# Minibinder design against a Micromonospora winged helix-turn-helix protein

The target is a winged helix-turn-helix domain-containing protein from Micromonospora.

Target sequence: MRIMPTERAAAEIRRAYGVYRAQHPEGTGWMSLATLADRLDLTHGEIETAILHLVRTDRQFTVVPESNQKMLTVADWDAAVWIGGQWKHWISWDW

Starting binder sequence: PLSPEAREEILNMDPSDALRRLYMYFDMEPDEAALREVLEVFRELGFSGIADEGERRLAAGKESLQEIVQRIFSKAMEERRAQ

The predicted pose of the binder on its target:
């Protein structure tokens, strides 16, 4: 199968988040989906499916919309995922 | 409004990507003209039934533009994922 299994893609996302947090230890703990997409060799569809899986299976995982959408770039929109009737732009784990 | 170049780009995208870019363009200047343009592109993308619903809701005047956009994009995204 050429498509990465959802659980494997979810693990890739978690690892990328961990690397991001190590690089930004004094940050807010929110990672943009644009940054995530740039760091992974996954299609938008693979990321979206994995994020839907994480939302349902990982109580520490959170995905949220940007509160000020005028701050969003084209890259943010290209990476956005549609969940619960909203475009989502940021992820975090309860670290 | 959508430039001819942006419109052509959207129409050549995979439907999922097209919907995301179209939402972005609506959000830049969310007025009735932009919504009507969204509905026109929906028809070209193969979402004519959803576009008809959007026009009906717009004509009824009982919902904000954002409420209508939320409804039609939810339906289009749901239809796309079912495939």
């Amino acid at each position: 199968m050429r498509i990465m299994p959802t659980e494997r893609a979810a693990a890739e996302i978690r690892r990328a988040y961990g690397v991001y947090r190590a690089q930004h230890p004094e940050g807010t703990g929110w990672m943009s989906l644009a940054t995530l997409a740039d760091r992974l060799d996954l299609t938008h569809g693979e990321i979206e499916t994995a994020i839907l899986h994480l939302v349902r299976t990982d109580r520490q995982f959170t995905v949220v919309p940007e509160s000020n959408q005028k701050m969003l770039t084209v890259a943010d929109w290209d990476a956005a995922v549609w969940i619960g009737g909203q475009w989502k732009h940021w992820i975090s784990w309860d670290w | 409004p959508l430039s001819p170049e942006a419109r052509e780009e959207i129409l050549n995208m995979d439907p999922s990507d097209a919907l995301r870019r179209l939402y972005m363009y609506f959000d830049m200047e969310p007025d009735e003209a932009a919504l009507r343009e969204v509905l026109e592109v929906f028809r070209e993308l193969g979402f004519s039934g959803i576009a008809d619903e959007g026009e009906r809701r717009l004509a009824a005047g009982k919902e904000s533009l954002q409420e209508i956009v939320q409804r039609i994009f939810s339906k289009a995204m749901e239809e796309r994922r079912a495939q």

All structures and binding outcomes described here come from computational prediction, not from measurement.

## 1. Q70K and M77Y

With Q70K and M77Y, both in binder helix 5, the variant is predicted to bind worse than the starting design. Neither sequence yields a reliable pose, so no contacts can explain the difference. The starting sequence remains the working design.

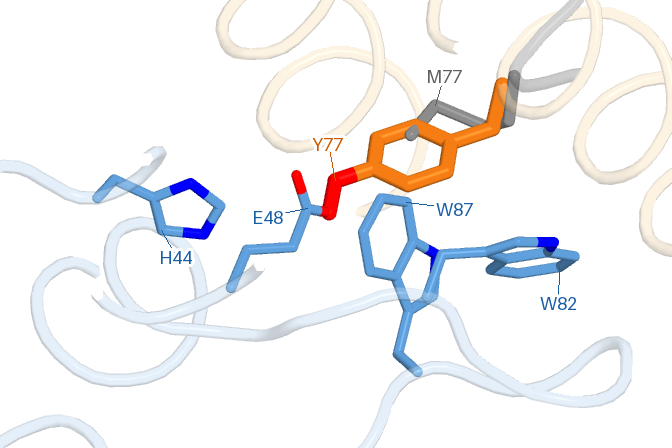
M77Y with target H44, E48, W82 and W87; close-ups show the old side chain in gray, the new one in orange and target residues in blue. In every panel, a dashed line is a polar contact in that particular model; the text goes by what most predictions agree on, which may be fewer bonds.

## 2. R21E

R21E, in binder helix 2, is computed to be unfavorable. It reverses a positive charge, but the binder's placement is uncertain both before and after, leaving the cause open. The working design is unchanged.

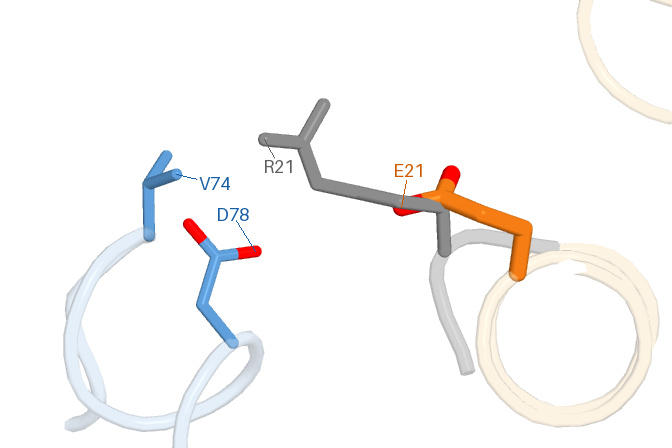
R21E with target V74 and D78.

## 3. M77N

The modelled interface improves greatly with M77N. The binder now adopts a confident pose, in which N77 rests against W82, a strand residue of the target. A compact, polar amide may suit this spot better than a longer, hydrophobic methionine, although that contact alone hardly explains so large a gain. This variant becomes the working design.

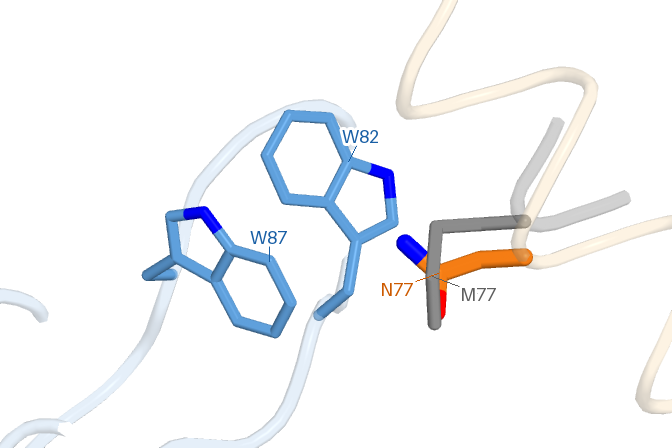
M77N with target W82 and W87.

## 4. R20K and R81A

Combining R20K with R81A is predicted to make binding much worse. In the working design, R20 of helix 2 lies against target H44, W77, D78, A80 and W87, hydrogen bonding to H44 and the backbone of W77 and D78. Binder R81, in helix 5, contacts target E48 and L52, forms a salt bridge with E48 and hydrogen bonds to the W82 backbone.

The variant has no dependable pose and is discarded. Lysine keeps the charge but lacks arginine's flat, multi-donor guanidinium group, while alanine offers neither charge nor reach. Either loss could be responsible.

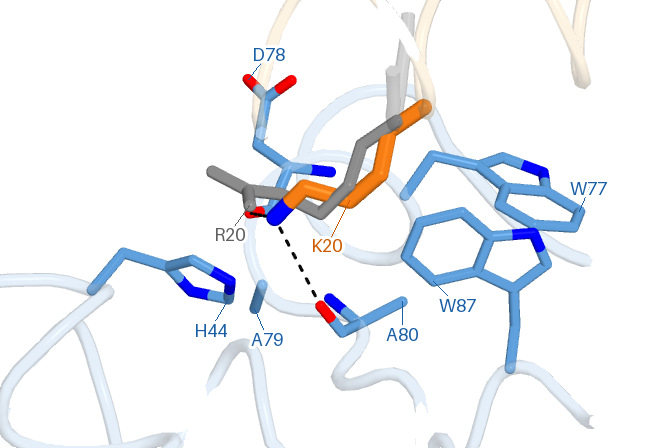
R20K with target H44, W77, D78, A79, A80 and W87.

## 5. Y23F

Y23F, in helix 2, is computed to be strongly unfavorable. Both rings sit against target W77 and W87, so the contacts do not account for the result. The only chemical difference is the hydroxyl, which appears to matter despite having no identified hydrogen bond to the target. Y23 is kept.

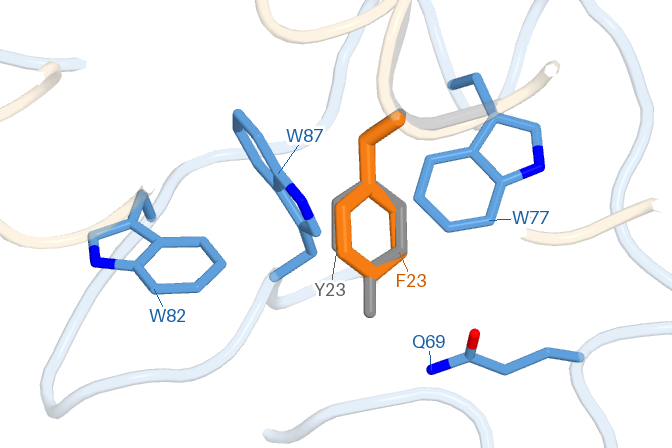
Y23F with target Q69, W77, W82 and W87.

## 6. S16N and R20Y

When S16N and R20Y are introduced in helix 2, the modelled interface deteriorates sharply. No trustworthy pose remains, and the pair is dropped. Binder S16 only grazes target H44, whereas R20 is extensively engaged. A neutral tyrosine probably cannot reproduce the arginine's hydrogen bonds, but S16N may also contribute.

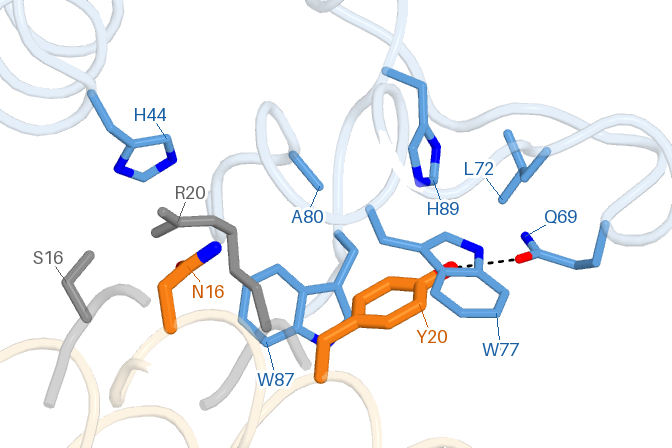
R20Y and S16N with target H44, Q69, L72, W77, A80, W87 and H89.

## 7. N77D and R80K

The variant carrying N77D and R80K in helix 5 is predicted to bind far worse. Beforehand, binder N77 contacts target W82 and binder R80 forms a salt bridge with target E48; afterward, the pose is unresolved. Aspartate brings negative charge toward an acidic area, and lysine may pair less well with E48. These effects cannot be separated, and neither substitution is retained.

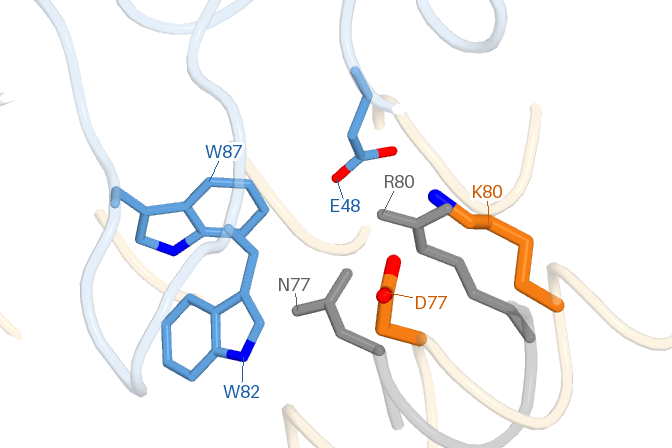
N77D and R80K with target E48, W82 and W87.

## 8. R21H and R81L

R21H together with R81L is computed to be highly unfavorable. The original arginines form salt bridges, binder R21 with target D78 and binder R81 with target E48. Histidine is shorter and mostly neutral, and leucine is nonpolar, so lost charge pairing plausibly explains why the binder can no longer be placed with confidence. Both arginines stay.

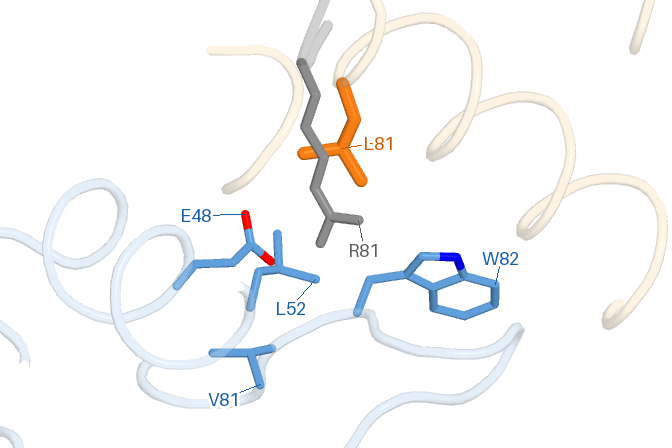
R81L with target E48, L52, V81 and W82.

## 9. M28W

M28W, in helix 2, is predicted to worsen binding. Methionine and tryptophan each make only marginal contact with target K70. The larger ring thus adds no useful packing, though the contacts do not show why it does harm. The working design keeps M28.

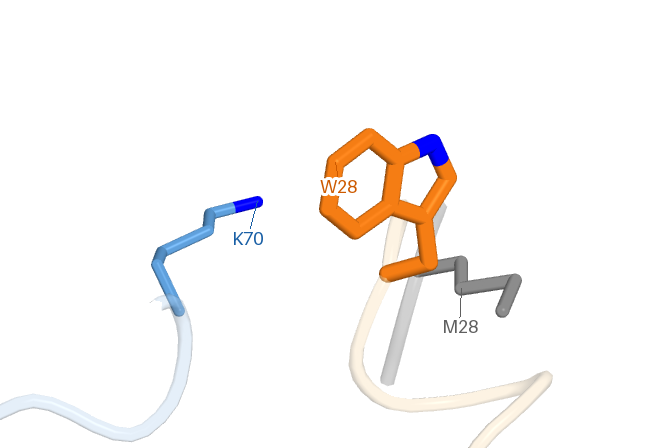
M28W with target K70.

## 10. D17A and N77Q

With D17A in helix 2 and N77Q in helix 5, the modelled interface improves. Binder position 17 has no persistent target contact in either form, and Q77 lies against target W82 as N77 does. Binder R20 loses its hydrogen bond to the backbone of target W77, so the contacts reveal no obvious source of the gain.

Glutamine preserves the neutral amide with more reach, while alanine removes a negative charge and generally favors helices. Either could help, and both are carried into the new working design.

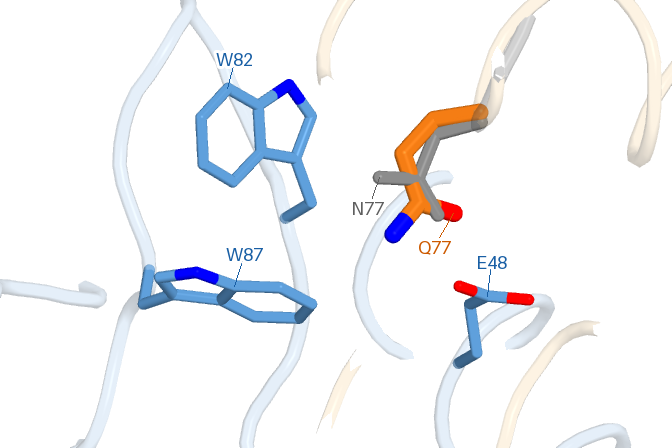
N77Q with target E48, W82 and W87.

## 11. L19V and S74K

L19V in helix 2, paired with S74K in helix 5, is predicted to bind much worse. Valine gives up the slight contact of binder L19 with target W87. Binder S74 packs against and hydrogen bonds to target W82, which K74 merely brushes.

Elsewhere, binder F73 loses contact with target W87, Q70 trades packing against target G85 for a hydrogen bond to its backbone, and R20 regains its bond to the target W77 backbone. The long lysine may disturb a close fit, but its effect is not isolated. The variant is set aside.

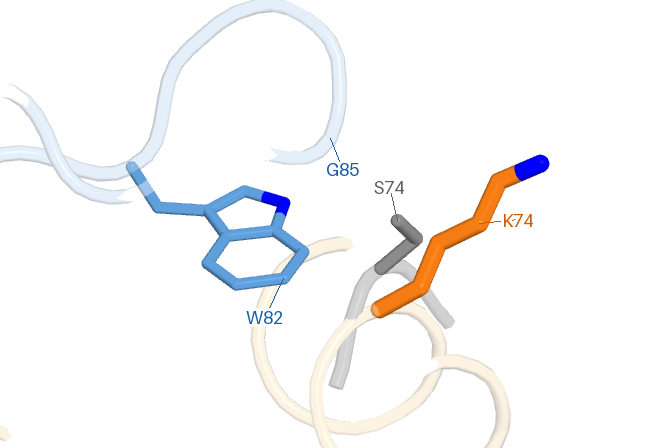
S74K with target W82 and G85.

## 12. L19K and F73Q

The modelled interface deteriorates markedly on introducing L19K and F73Q, and no credible pose is found. Binder F73, in helix 5, normally lies against target W82 and W87, while L19 touches W87 only lightly. Replacing these hydrophobic residues with polar ones probably costs packing against the tryptophans, though the share of each is unknown. Neither is adopted.

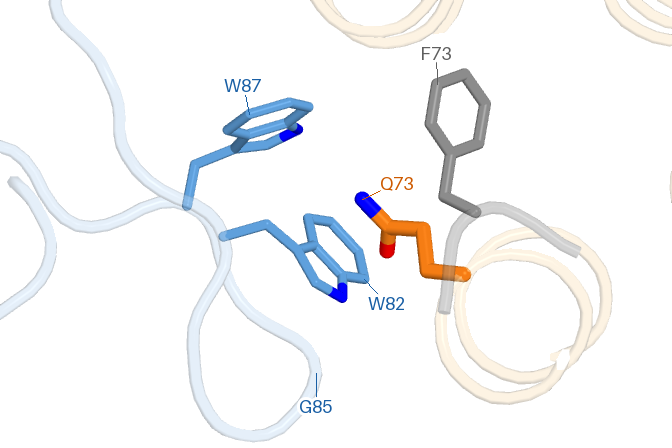
F73Q, with the variant laid onto the earlier design's pose, beside target W82, G85 and W87.

## 13. Q77D

Q77D is computed to be very unfavorable. Binder D77 still contacts target W82, but its carboxylate sits close to that of target E48, and binder F73 loses contact with target W87. Charge repulsion is the likely cause, consistent with the outcome of variant 7. Q77 remains in place.

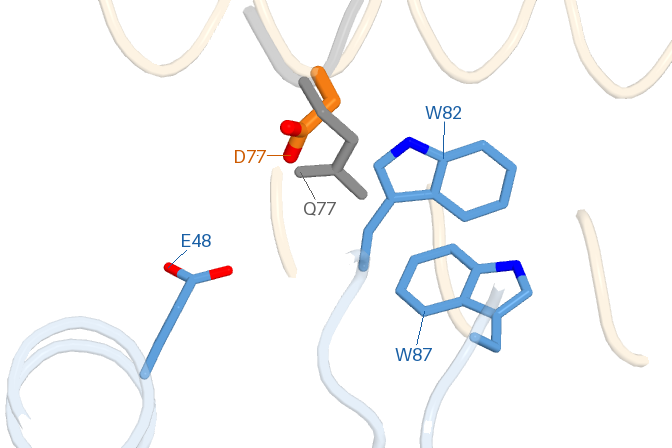
Q77D with target E48, W82 and W87.

## 14. R21Q

Predicted binding is far worse with R21Q, and the pose becomes uncertain. Glutamine is polar but uncharged, so it cannot maintain the salt bridge to target D78. This lone substitution suggests that hydrogen-bonding capacity is not enough at binder position 21. R21 is retained.

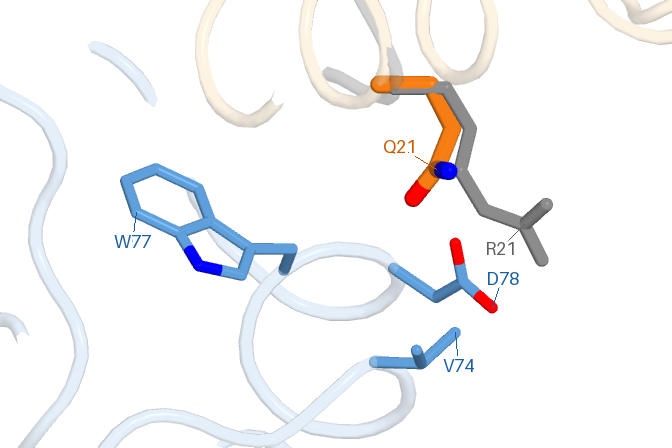
R21Q, with the variant laid onto the earlier design's pose, beside target V74, W77 and D78.

## 15. R21I

R21I causes the modelled interface to deteriorate severely, again leaving no reliable pose. Isoleucine offers nothing to the carboxylate of target D78. Acidic, polar and hydrophobic replacements all fare worse at this position, pointing to a need for positive charge. The working design stands.

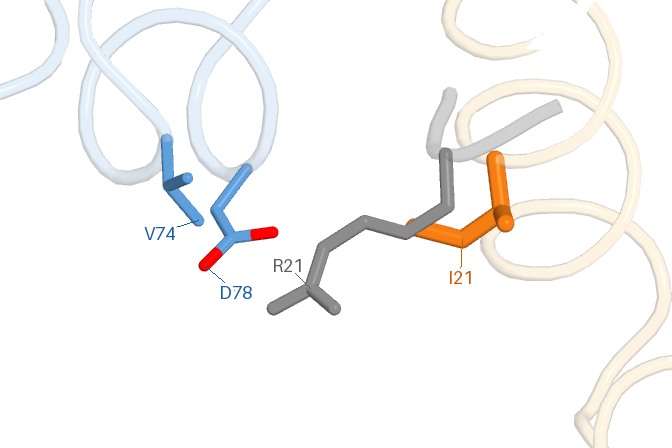
R21I with target V74 and D78.

## 16. R20A and R81N

The R20A and R81N variant is predicted to bind much worse. Binder A20 retains only the contact with target W87. N81 just reaches target L52, forfeiting the interactions with E48 and the W82 backbone. Binder S16 now contacts and hydrogen bonds to target H44, while Q70 loses its packing against target G85. The new contacts apparently cannot compensate for shortening both arginines, and the variant is not kept.

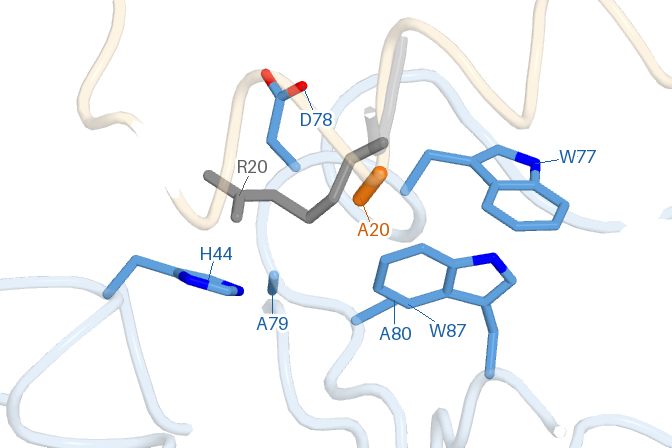
R20A with target H44, W77, D78, A79, A80 and W87.

## Final design and target preferences

The best design overall is variant 10, which differs from the start by D17A and M77Q. It has a confident modelled interface and is predicted to bind far better than the starting design.

Final binder sequence: PLSPEAREEILNMDPSAALRRLYMYFDMEPDEAALREVLEVFRELGFSGIADEGERRLAAGKESLQEIVQRIFSKAQEERRAQ

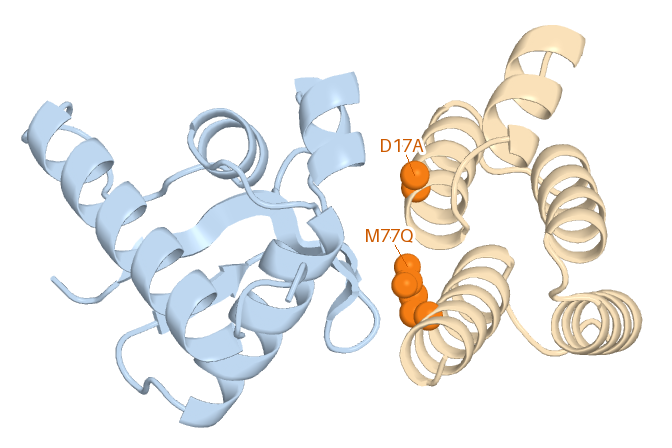
The final complex, with the target in pale blue, the binder in pale orange and the side chains that differ from the start as orange spheres.

The predictions favor a binder that packs against the target's tryptophans and meets its acidic residues with arginines. In binder helix 2, R20 hydrogen bonds to target H44 and the D78 backbone, while R21 pairs with the D78 side chain. Binder Y23 covers target W77 and W87, and is preferred over phenylalanine. Binder M24, never varied, provides hydrophobic contact with target V74 and W77.

In helix 5, the favored arrangement has aromatic F73 against target W82 and W87, small, hydrogen-bonding S74 at W82, and Q70 against target G85. Binder position 77 does best with a neutral amide, and R80 and R81 supply positive charge to target E48.

Support is most direct for binder positions 21, 23 and 77, since the other interface positions, when varied, mostly change in pairs. The predictions argue against removing the charge at 21 or the hydroxyl at 23, placing an acid at 77, or introducing tryptophan at the peripheral position 28. Less specifically, they disfavor replacing R20, F73, S74, R80 or R81.